Tuning a nanobody against a glyoxalase family protein

The target is a glyoxalase/bleomycin resistance protein/dioxygenase from Spirochaetota, possibly one domain of it. The site spans two helices, nearby loops and a bit of strand, and mixes charged and hydrophobic side chains. The binder is a 113-residue nanobody, numbered sequentially rather than by an antibody scheme.

Target sequence: MKFCWTTLHVNNMEESFDFYTRIVGLEVDSRLKPNESYEIVFLGSQDTKIELICDSKNEKKEYGKDISIGFEVRSLDDTIQILREESIEIVEGPVQPNPKTRFIIALDPNGMRIQFVERSL

Starting nanobody: QVQLVESGGGLVQPGRSLRLSCAASGYTRRIGRMAWYRQAPGKQRELVASIWILGSTDYADSVKGRFTISRDNGKNTVYLQMNSLKPEDTAVYYCNVRRRNYWGQGTQVTVSS

Backbone model:
């Protein structure tokens, strides 16, 4: 059994695509549009992917506060600066649960909680 | 119009250093991924190094420990510090800011005795 991907149903594909590619730095694995109202994008170069699904018939997304997706960053302080300059909302942190780990929680364009984590040092 | 201007190439002796720079203009937003590629005569263009807006980097095995990529996000400018240059590093070096769709003019690096 392999953990292959997490699926996010998104409100606007171009906003979410920009966030996960330009900001987070995920590579495009594949992109398809089965019909005029439905688009699928797989992101990531490793075994586990993010799948974005945009269906123009869908409306509000509610992911809740009890799930997050984590991405490791090189410098949390630099990340915080860039996220603020990009007007990306930071809703939690910085938090340091142990001497080698710090993180924040930001929101993606859909309100999904994204954990940016700095490890080591 | 998006433009990429590379600079910093030249002729140097083995073991010396060069610093390449690439300025991107015509963008209204900060660029996510900036990269250096190179192409030696008769060979395919290959990735040398890349850097993402949040600072993650990737290097070709042949340059690890010798080359360092960096960026100035405020200026949409990427740099390549090339230390301990070898004749095998001789190539035209290209800046790339969109995967395979947009390239600079290139800057020649020649490492020769």
């Amino acid at each position: 059994m392999k953990f292959c991907w997490t699926t996010l149903h998104v409100n606007n594909m171009e906003e979410s695509f920009d966030f996960y590619t330009r900001i987070v730095g995920l590579e495009v694995d594949s992109r398809l549009k089965p019909n005029e109202s439905y688009e699928i994008v797989f992101l990531g170069s490793q075994d586990t992917k993010i799948e974005l699904i945009c269906d123009s018939k869908n409306e509000k997304k509610e992911y809740g506060k009890d799930i997050s997706i984590g991405f490791e960053v090189r410098s949390l302080d630099d990340t915080i600066q860039i996220l603020r300059e990009e007007s990306i909302e930071i809703v939690e942190g910085p938090v340091q649960p142990n001497p080698k780990t710090r993180f924040i929680i930001a929101l993606d364009p859909n309100g999904m909680r994204i954990q940016f984590v700095e490890r080591s040092l | 119009q998006v433009q990429l201007v590379e600079s910093g190439g030249g002729l140097v002796q083995p073991g010396r250093s060069l610093r390449l720079s690439c300025a991107a203009s015509g963008y209204t937003r900060r660029i996510g991924r900036m990269a250096w590629y190179r192409q030696a005569p008769g060979k395919q263009r290959e990735l040398v190094a890349s850097i993402w807006i949040l600072g993650s980097t990737d290097y070709a095995d042949s340059v690890k420990g010798r080359f360092t990529i960096s960026r100035d996000n405020g200026k949409n400018t990427v740099y390549l510090q090339m230390n301990s240059l070898k004749p095998e590093d001789t190539a035209v070096y290209y800046c790339n800011v969109r995967r395979r769709n947009y390239w600079g003019q290139g800057t020649q690096v020649t490492v020769s005795s």

Nothing here is measured in a lab: the structures and the effect of each change are computed predictions.

At the start, the binder's CDR1 uses Arg29 and Arg30 to reach the target's acidic Asp18, Glu85 and Glu86. In CDR2, Ile53 and Leu54 cover a hydrophobic patch of target Ile23, Thr79, Ile82 and Phe116, while the Gly55 backbone hydrogen-bonds to target Arg74. Each round mutates the baseline, meaning the best design so far.

Put simply, R33P/W52N/R100L is predicted to make this binder stick much more tightly. In CDR1, Arg33 has no steady contact, whereas Pro33 rests on target Gly25, the spot Trp52 gives up on shrinking to asparagine. Position 100 in CDR3 makes no lasting contact either way. Binder Arg99 now meets target Thr21 and Arg22, and Arg30 gains target Ile82, though CDR2 loses some hydrophobic contact. Smaller side chains may let the binder settle closer, but no single mutation can take the credit. All three enter the baseline.

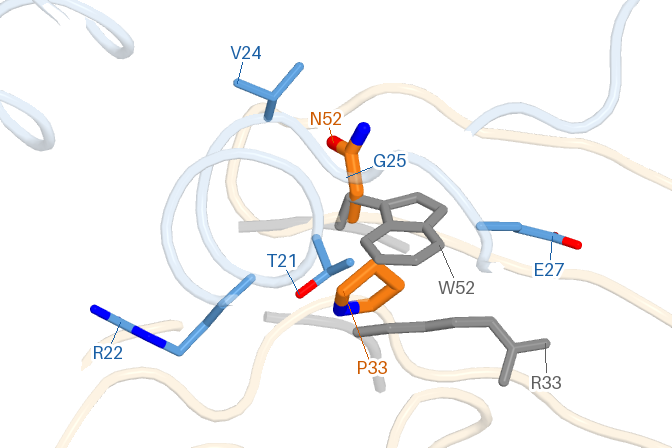
W52N and R33P near target Thr21, Arg22, Val24, Gly25 and Glu27, with old side chains gray, new ones orange and target residues blue. Here and below, any dashes link polar atoms that lie close in one sampled model; some don't hold up in repeat predictions, and the text doesn't count them.

For the binder carrying R30Y/S56I, predicted association is on par with the baseline. Tyr30 gives up arginine's salt bridges to target Glu85 and Glu86, but lies against both and hydrogen-bonds to Glu85. Ile56 in CDR2 adds contact with target Val73, while Leu54 loses target Ile82. Gains and losses may cancel, and the baseline stays.

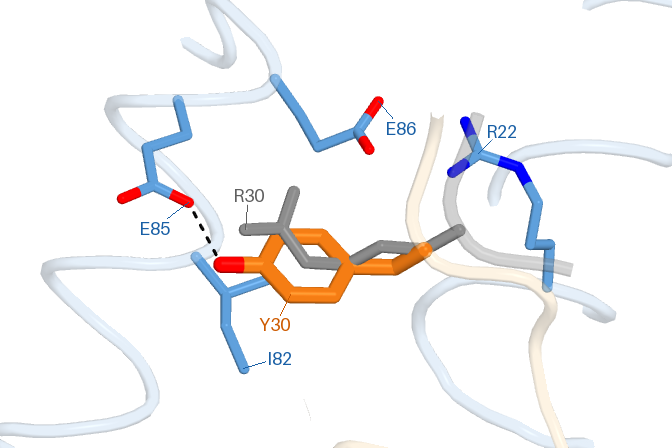
R30Y beside target Arg22, Ile82, Glu85 and Glu86.

Introduced into the baseline, P33G/N52G produces a large loss in predicted binding. Pro33 and Asn52 sit by target Gly25, and with glycines there the model cannot place the binder confidently. Removing both side chains probably costs surface fit and loosens the loops.

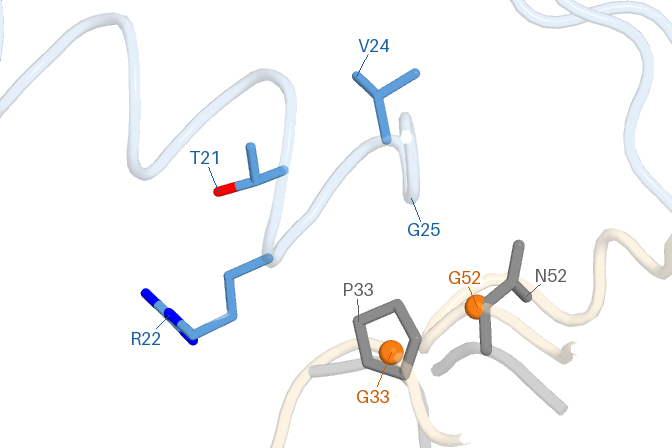
P33G and N52G near target Thr21, Arg22, Val24 and Gly25.

Once G32S/P33L is introduced, the modelled interaction weakens sharply. Gly32 only grazes target Arg22, Pro33 covers target Gly25, and the variant has no reliable pose. This stretch of CDR1 may depend on the backbone shapes that glycine and proline favor.

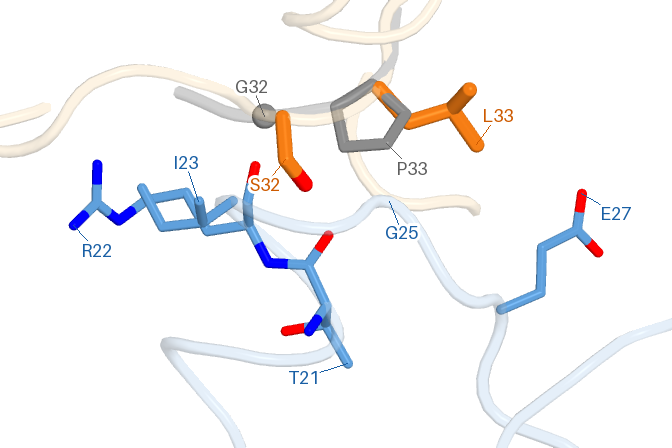
G32S and P33L laid onto the earlier pose, near target Arg22, Ile23 and Gly25.

Consider R29Q/I31E/N52Y. Relative to the baseline, predicted affinity is greatly lowered. Glutamine cannot keep Arg29's salt bridge to target Asp18, Glu31 adds negative charge to a loop facing acids, and tyrosine restores bulk near target Val24 and Gly25. With no trustworthy pose, any of these could be responsible.

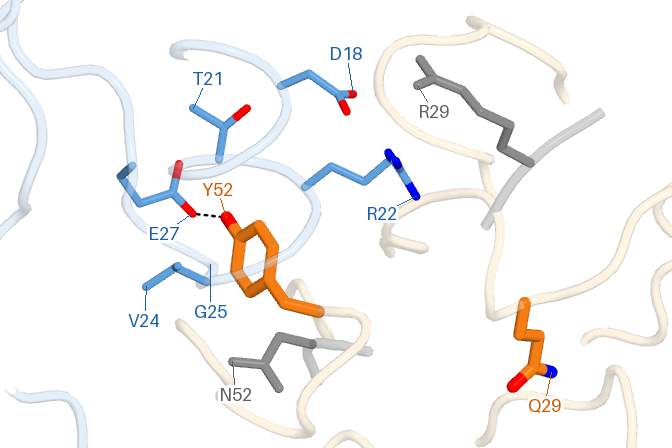
N52Y and R29Q near target Asp18, Arg22, Val24 and Gly25.

R30E/G55F/R99N is expected to make the binder stick less tightly. Glu30 keeps its backbone hydrogen bond to target Arg22 but puts negative charge beside target Glu85 and Glu86, a likely source of repulsion. Phe55 keeps the bond to target Arg74 and touches target Asp78, while its neighbor Leu54 loses target Phe116. Asn99 retains only target Thr21.

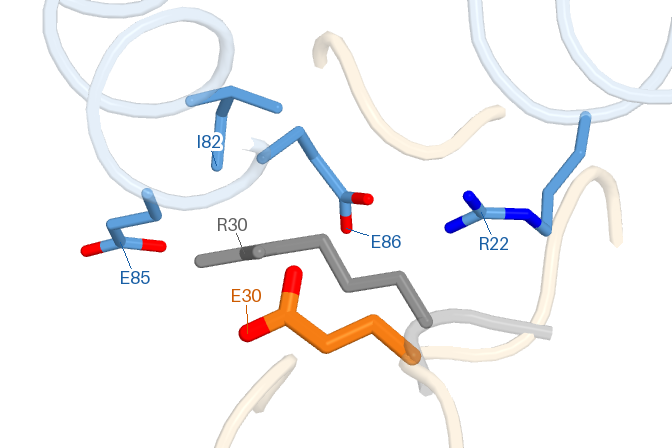
R30E beside target Arg22, Ile82, Glu85 and Glu86.

With R30I/N52G/R98Y, predicted association is strongly disfavored relative to the baseline. The mutations remove Arg30's salt bridges to target Glu85 and Glu86, Arg98's to target Glu27, and the Asn52 side chain. No convincing pose emerges, so the blame cannot be divided.

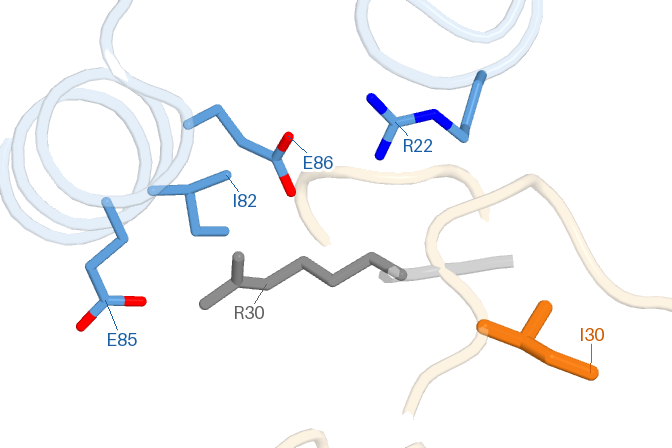
R30I laid onto the earlier pose, beside target Arg22, Ile82, Glu85 and Glu86.

I31Q/T57E produces a loss in computed binding. Gln31 skims target Arg22 just as isoleucine does. Glu57 in CDR2 turns a faint contact with target Arg74 into a salt bridge, but the Gly55 backbone loses its hydrogen bond to that arginine. The new charge pair may be a poor trade for that bond, even with binder Arg99 now reaching target Asp18.

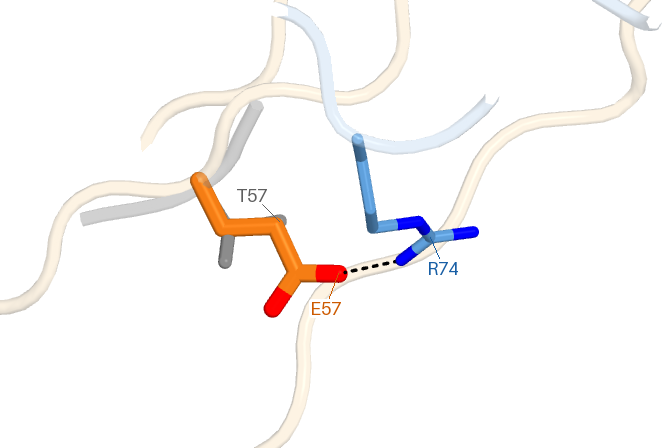
T57E beside target Arg74.

With P33R/L54F/G55M in place, the predicted interaction weakens greatly. Arg33 swaps contact with target Gly25 for a salt bridge to target Glu27. Phe54 gains target Ile23 but loses Phe116, and Met55 lets go of target Arg74. Again, new charge pairs seem not to make up for a disturbed fit.

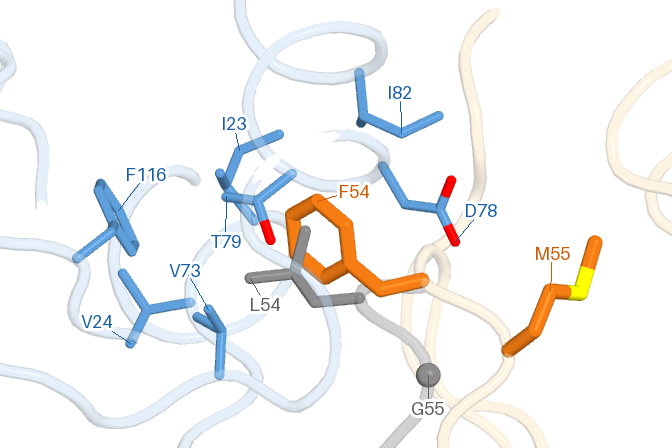
L54F and G55M near target Ile23, Thr79, Ile82 and Phe116.

Take I31V/R98P: predicted affinity is raised over the baseline. Val31 still only brushes target Arg22, and Pro98 in CDR3 gives up the salt bridge to target Glu27, while binder Ile53 regains target Ile82. These contacts do not really explain the gain, although proline might stiffen CDR3 helpfully. Both mutations join the baseline.

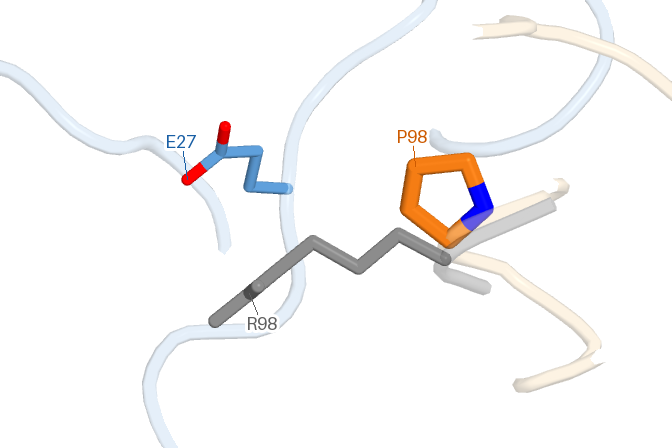
R98P near target Glu27.

R30E/I53L makes the binder stick less tightly in the prediction. Glu30 loses the salt bridges to target Glu85 and Glu86 and the contact with target Ile82. Leu53 keeps target Ile82 but cedes target Ile23 to binder Leu54. Both rounds with Glu30 fare worse, consistent with an acid being unwelcome beside acids.

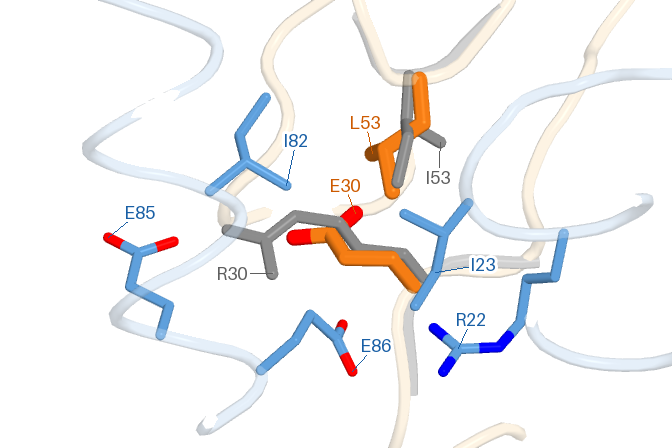
R30E and I53L near target Arg22, Ile23, Ile82, Glu85 and Glu86.

For V31M/L54V/G55R, modelled association is heavily disfavored. Met31 remains marginal against target Arg22. The shorter Val54 holds target Thr79 and Ile82 but no longer reaches Phe116, probably leaving the patch underfilled. Arg55 keeps the backbone bond to target Arg74, though it brings a like charge with it.

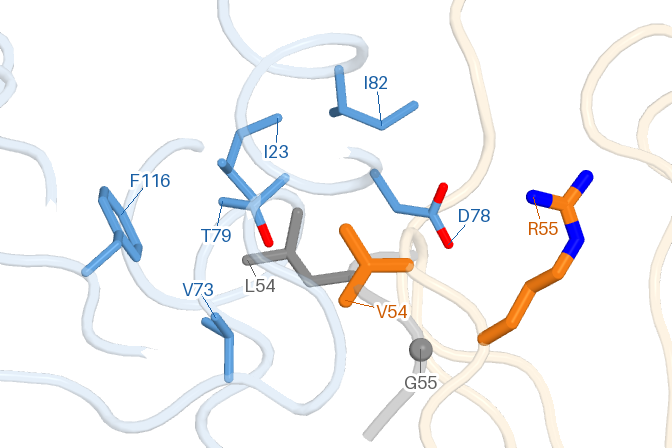
L54V and G55R near target Ile23, Asp78, Thr79, Ile82 and Phe116.

Added to the baseline, L54F/R99L produces a large predicted loss in binding. Phe54 adds target Ile23 and Leu83 but again misses Phe116. Leu99 keeps arginine's contacts with target Thr21 and Arg22 without the like charge. That casts suspicion on position 54, where shape seems to matter more than hydrophobic bulk, though neither mutation is tested alone.

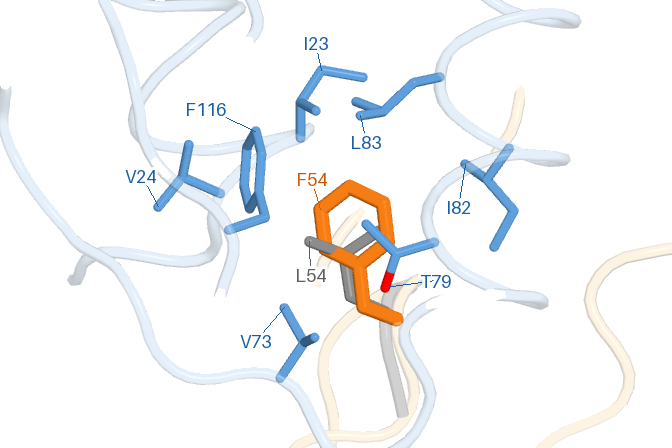
L54F among target Ile23, Thr79, Ile82, Leu83 and Phe116.

Once R30N/G55V goes in, the computed interaction weakens. Short, neutral Asn30 loses the salt bridges to target Glu85 and Glu86 and the backbone bond to target Arg22. Val55 only grazes target Arg74, where glycine makes a hydrogen bond. Both loops thus give up polar anchors, which plausibly explains the drop.

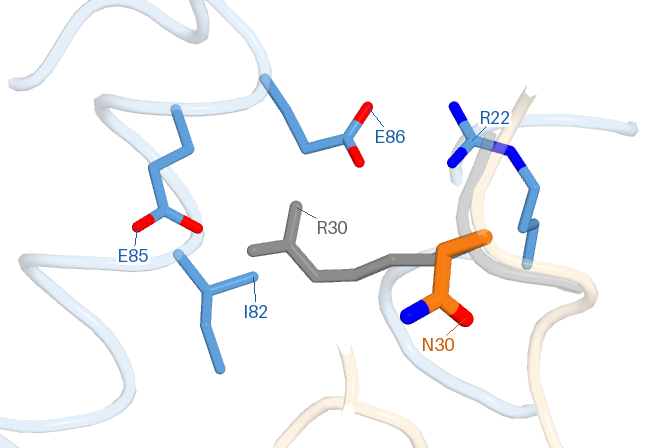
R30N beside target Arg22, Ile82, Glu85 and Glu86.

Consider L54V/G55I, for which expected affinity is far below the baseline. Val54 keeps only target Thr79, losing Ile82 and Phe116. Ile55 preserves the backbone bond to target Arg74 and leans on it too, apparently not enough to offset the uncovered patch.

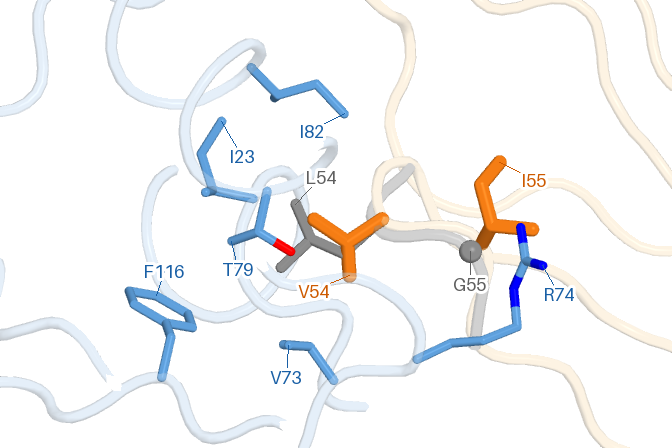
L54V and G55I near target Arg74, Thr79, Ile82 and Phe116.

Put simply, R30W/R99K is predicted to make the binder stick far less tightly. Tryptophan cannot form Arg30's salt bridges to target Glu85 and Glu86, while lysine keeps the charge at position 99, near target Thr21 and Arg22. Since tyrosine is tolerated at 30, the rigid double ring may fit poorly, but the lack of a dependable pose leaves that open.

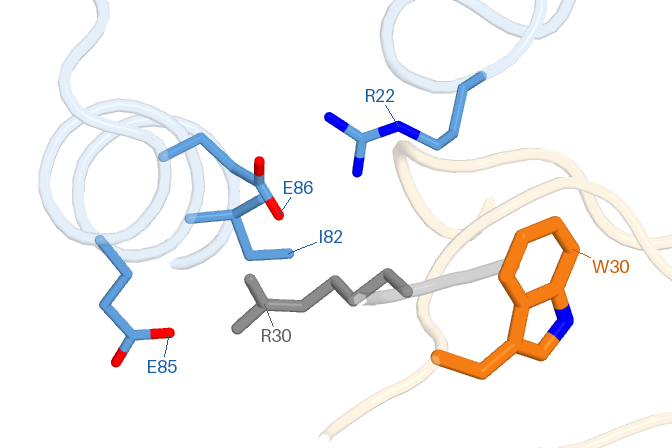
R30W laid onto the earlier pose, beside target Arg22, Ile82, Glu85 and Glu86.

For the binder carrying R30I/V31I, predicted association is strongly disfavored, and the model finds no firm pose. Ile31, by target Arg22, merely restores a residue that earlier baselines carry. The likelier cause is Ile30, which offers target Glu85 and Glu86 neither a charge nor a side-chain hydrogen bond.

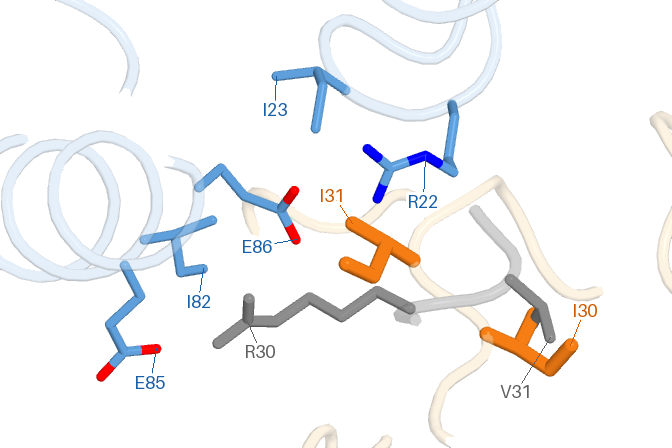
R30I and V31I laid onto the earlier pose, near target Arg22, Ile23, Ile82, Glu85 and Glu86.

The best design overall carries I31V/R33P/W52N/R98P/R100L. It is predicted to bind far better than the start, with moderate confidence in the interface.

Final nanobody: QVQLVESGGGLVQPGRSLRLSCAASGYTRRVGPMAWYRQAPGKQRELVASINILGSTDYADSVKGRFTISRDNGKNTVYLQMNSLKPEDTAVYYCNVPRLNYWGQGTQVTVSS

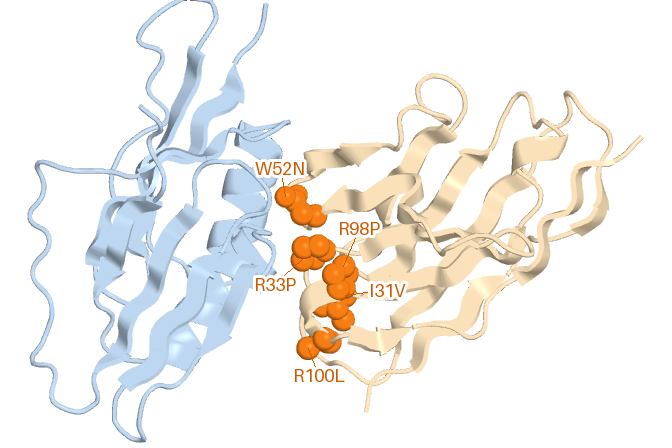
The final complex, with the target pale blue, the binder pale orange and side chains that differ from the start as orange spheres.

Bearing in mind that every round combines mutations, the predictions favor positive charge in CDR1, with binder Arg29 facing target Asp18 and binder Arg30 facing target Glu85 and Glu86. Only tyrosine, which can still hydrogen-bond there, holds level at 30. Near target Val24 and Gly25 they favor compact residues: binder Pro33, and Asn52, which hydrogen-bonds to the Val24 backbone in the final model. The hydrophobic patch suits aliphatic Ile53 and Leu54, the leucine reaching target Phe116, followed by Gly55 with its backbone bonded to target Arg74. In CDR3, they favor keeping Arg99 against target Thr21 and Arg22, together with Pro98.

The predictions disfavor acidic, short or largely nonpolar residues at binder position 30, replacing Pro33 or Asn52, valine or phenylalanine at 54, and the larger side chains tried at 55. They also show no reward for chasing salt bridges to target Glu27 or Arg74 at the expense of the existing fit.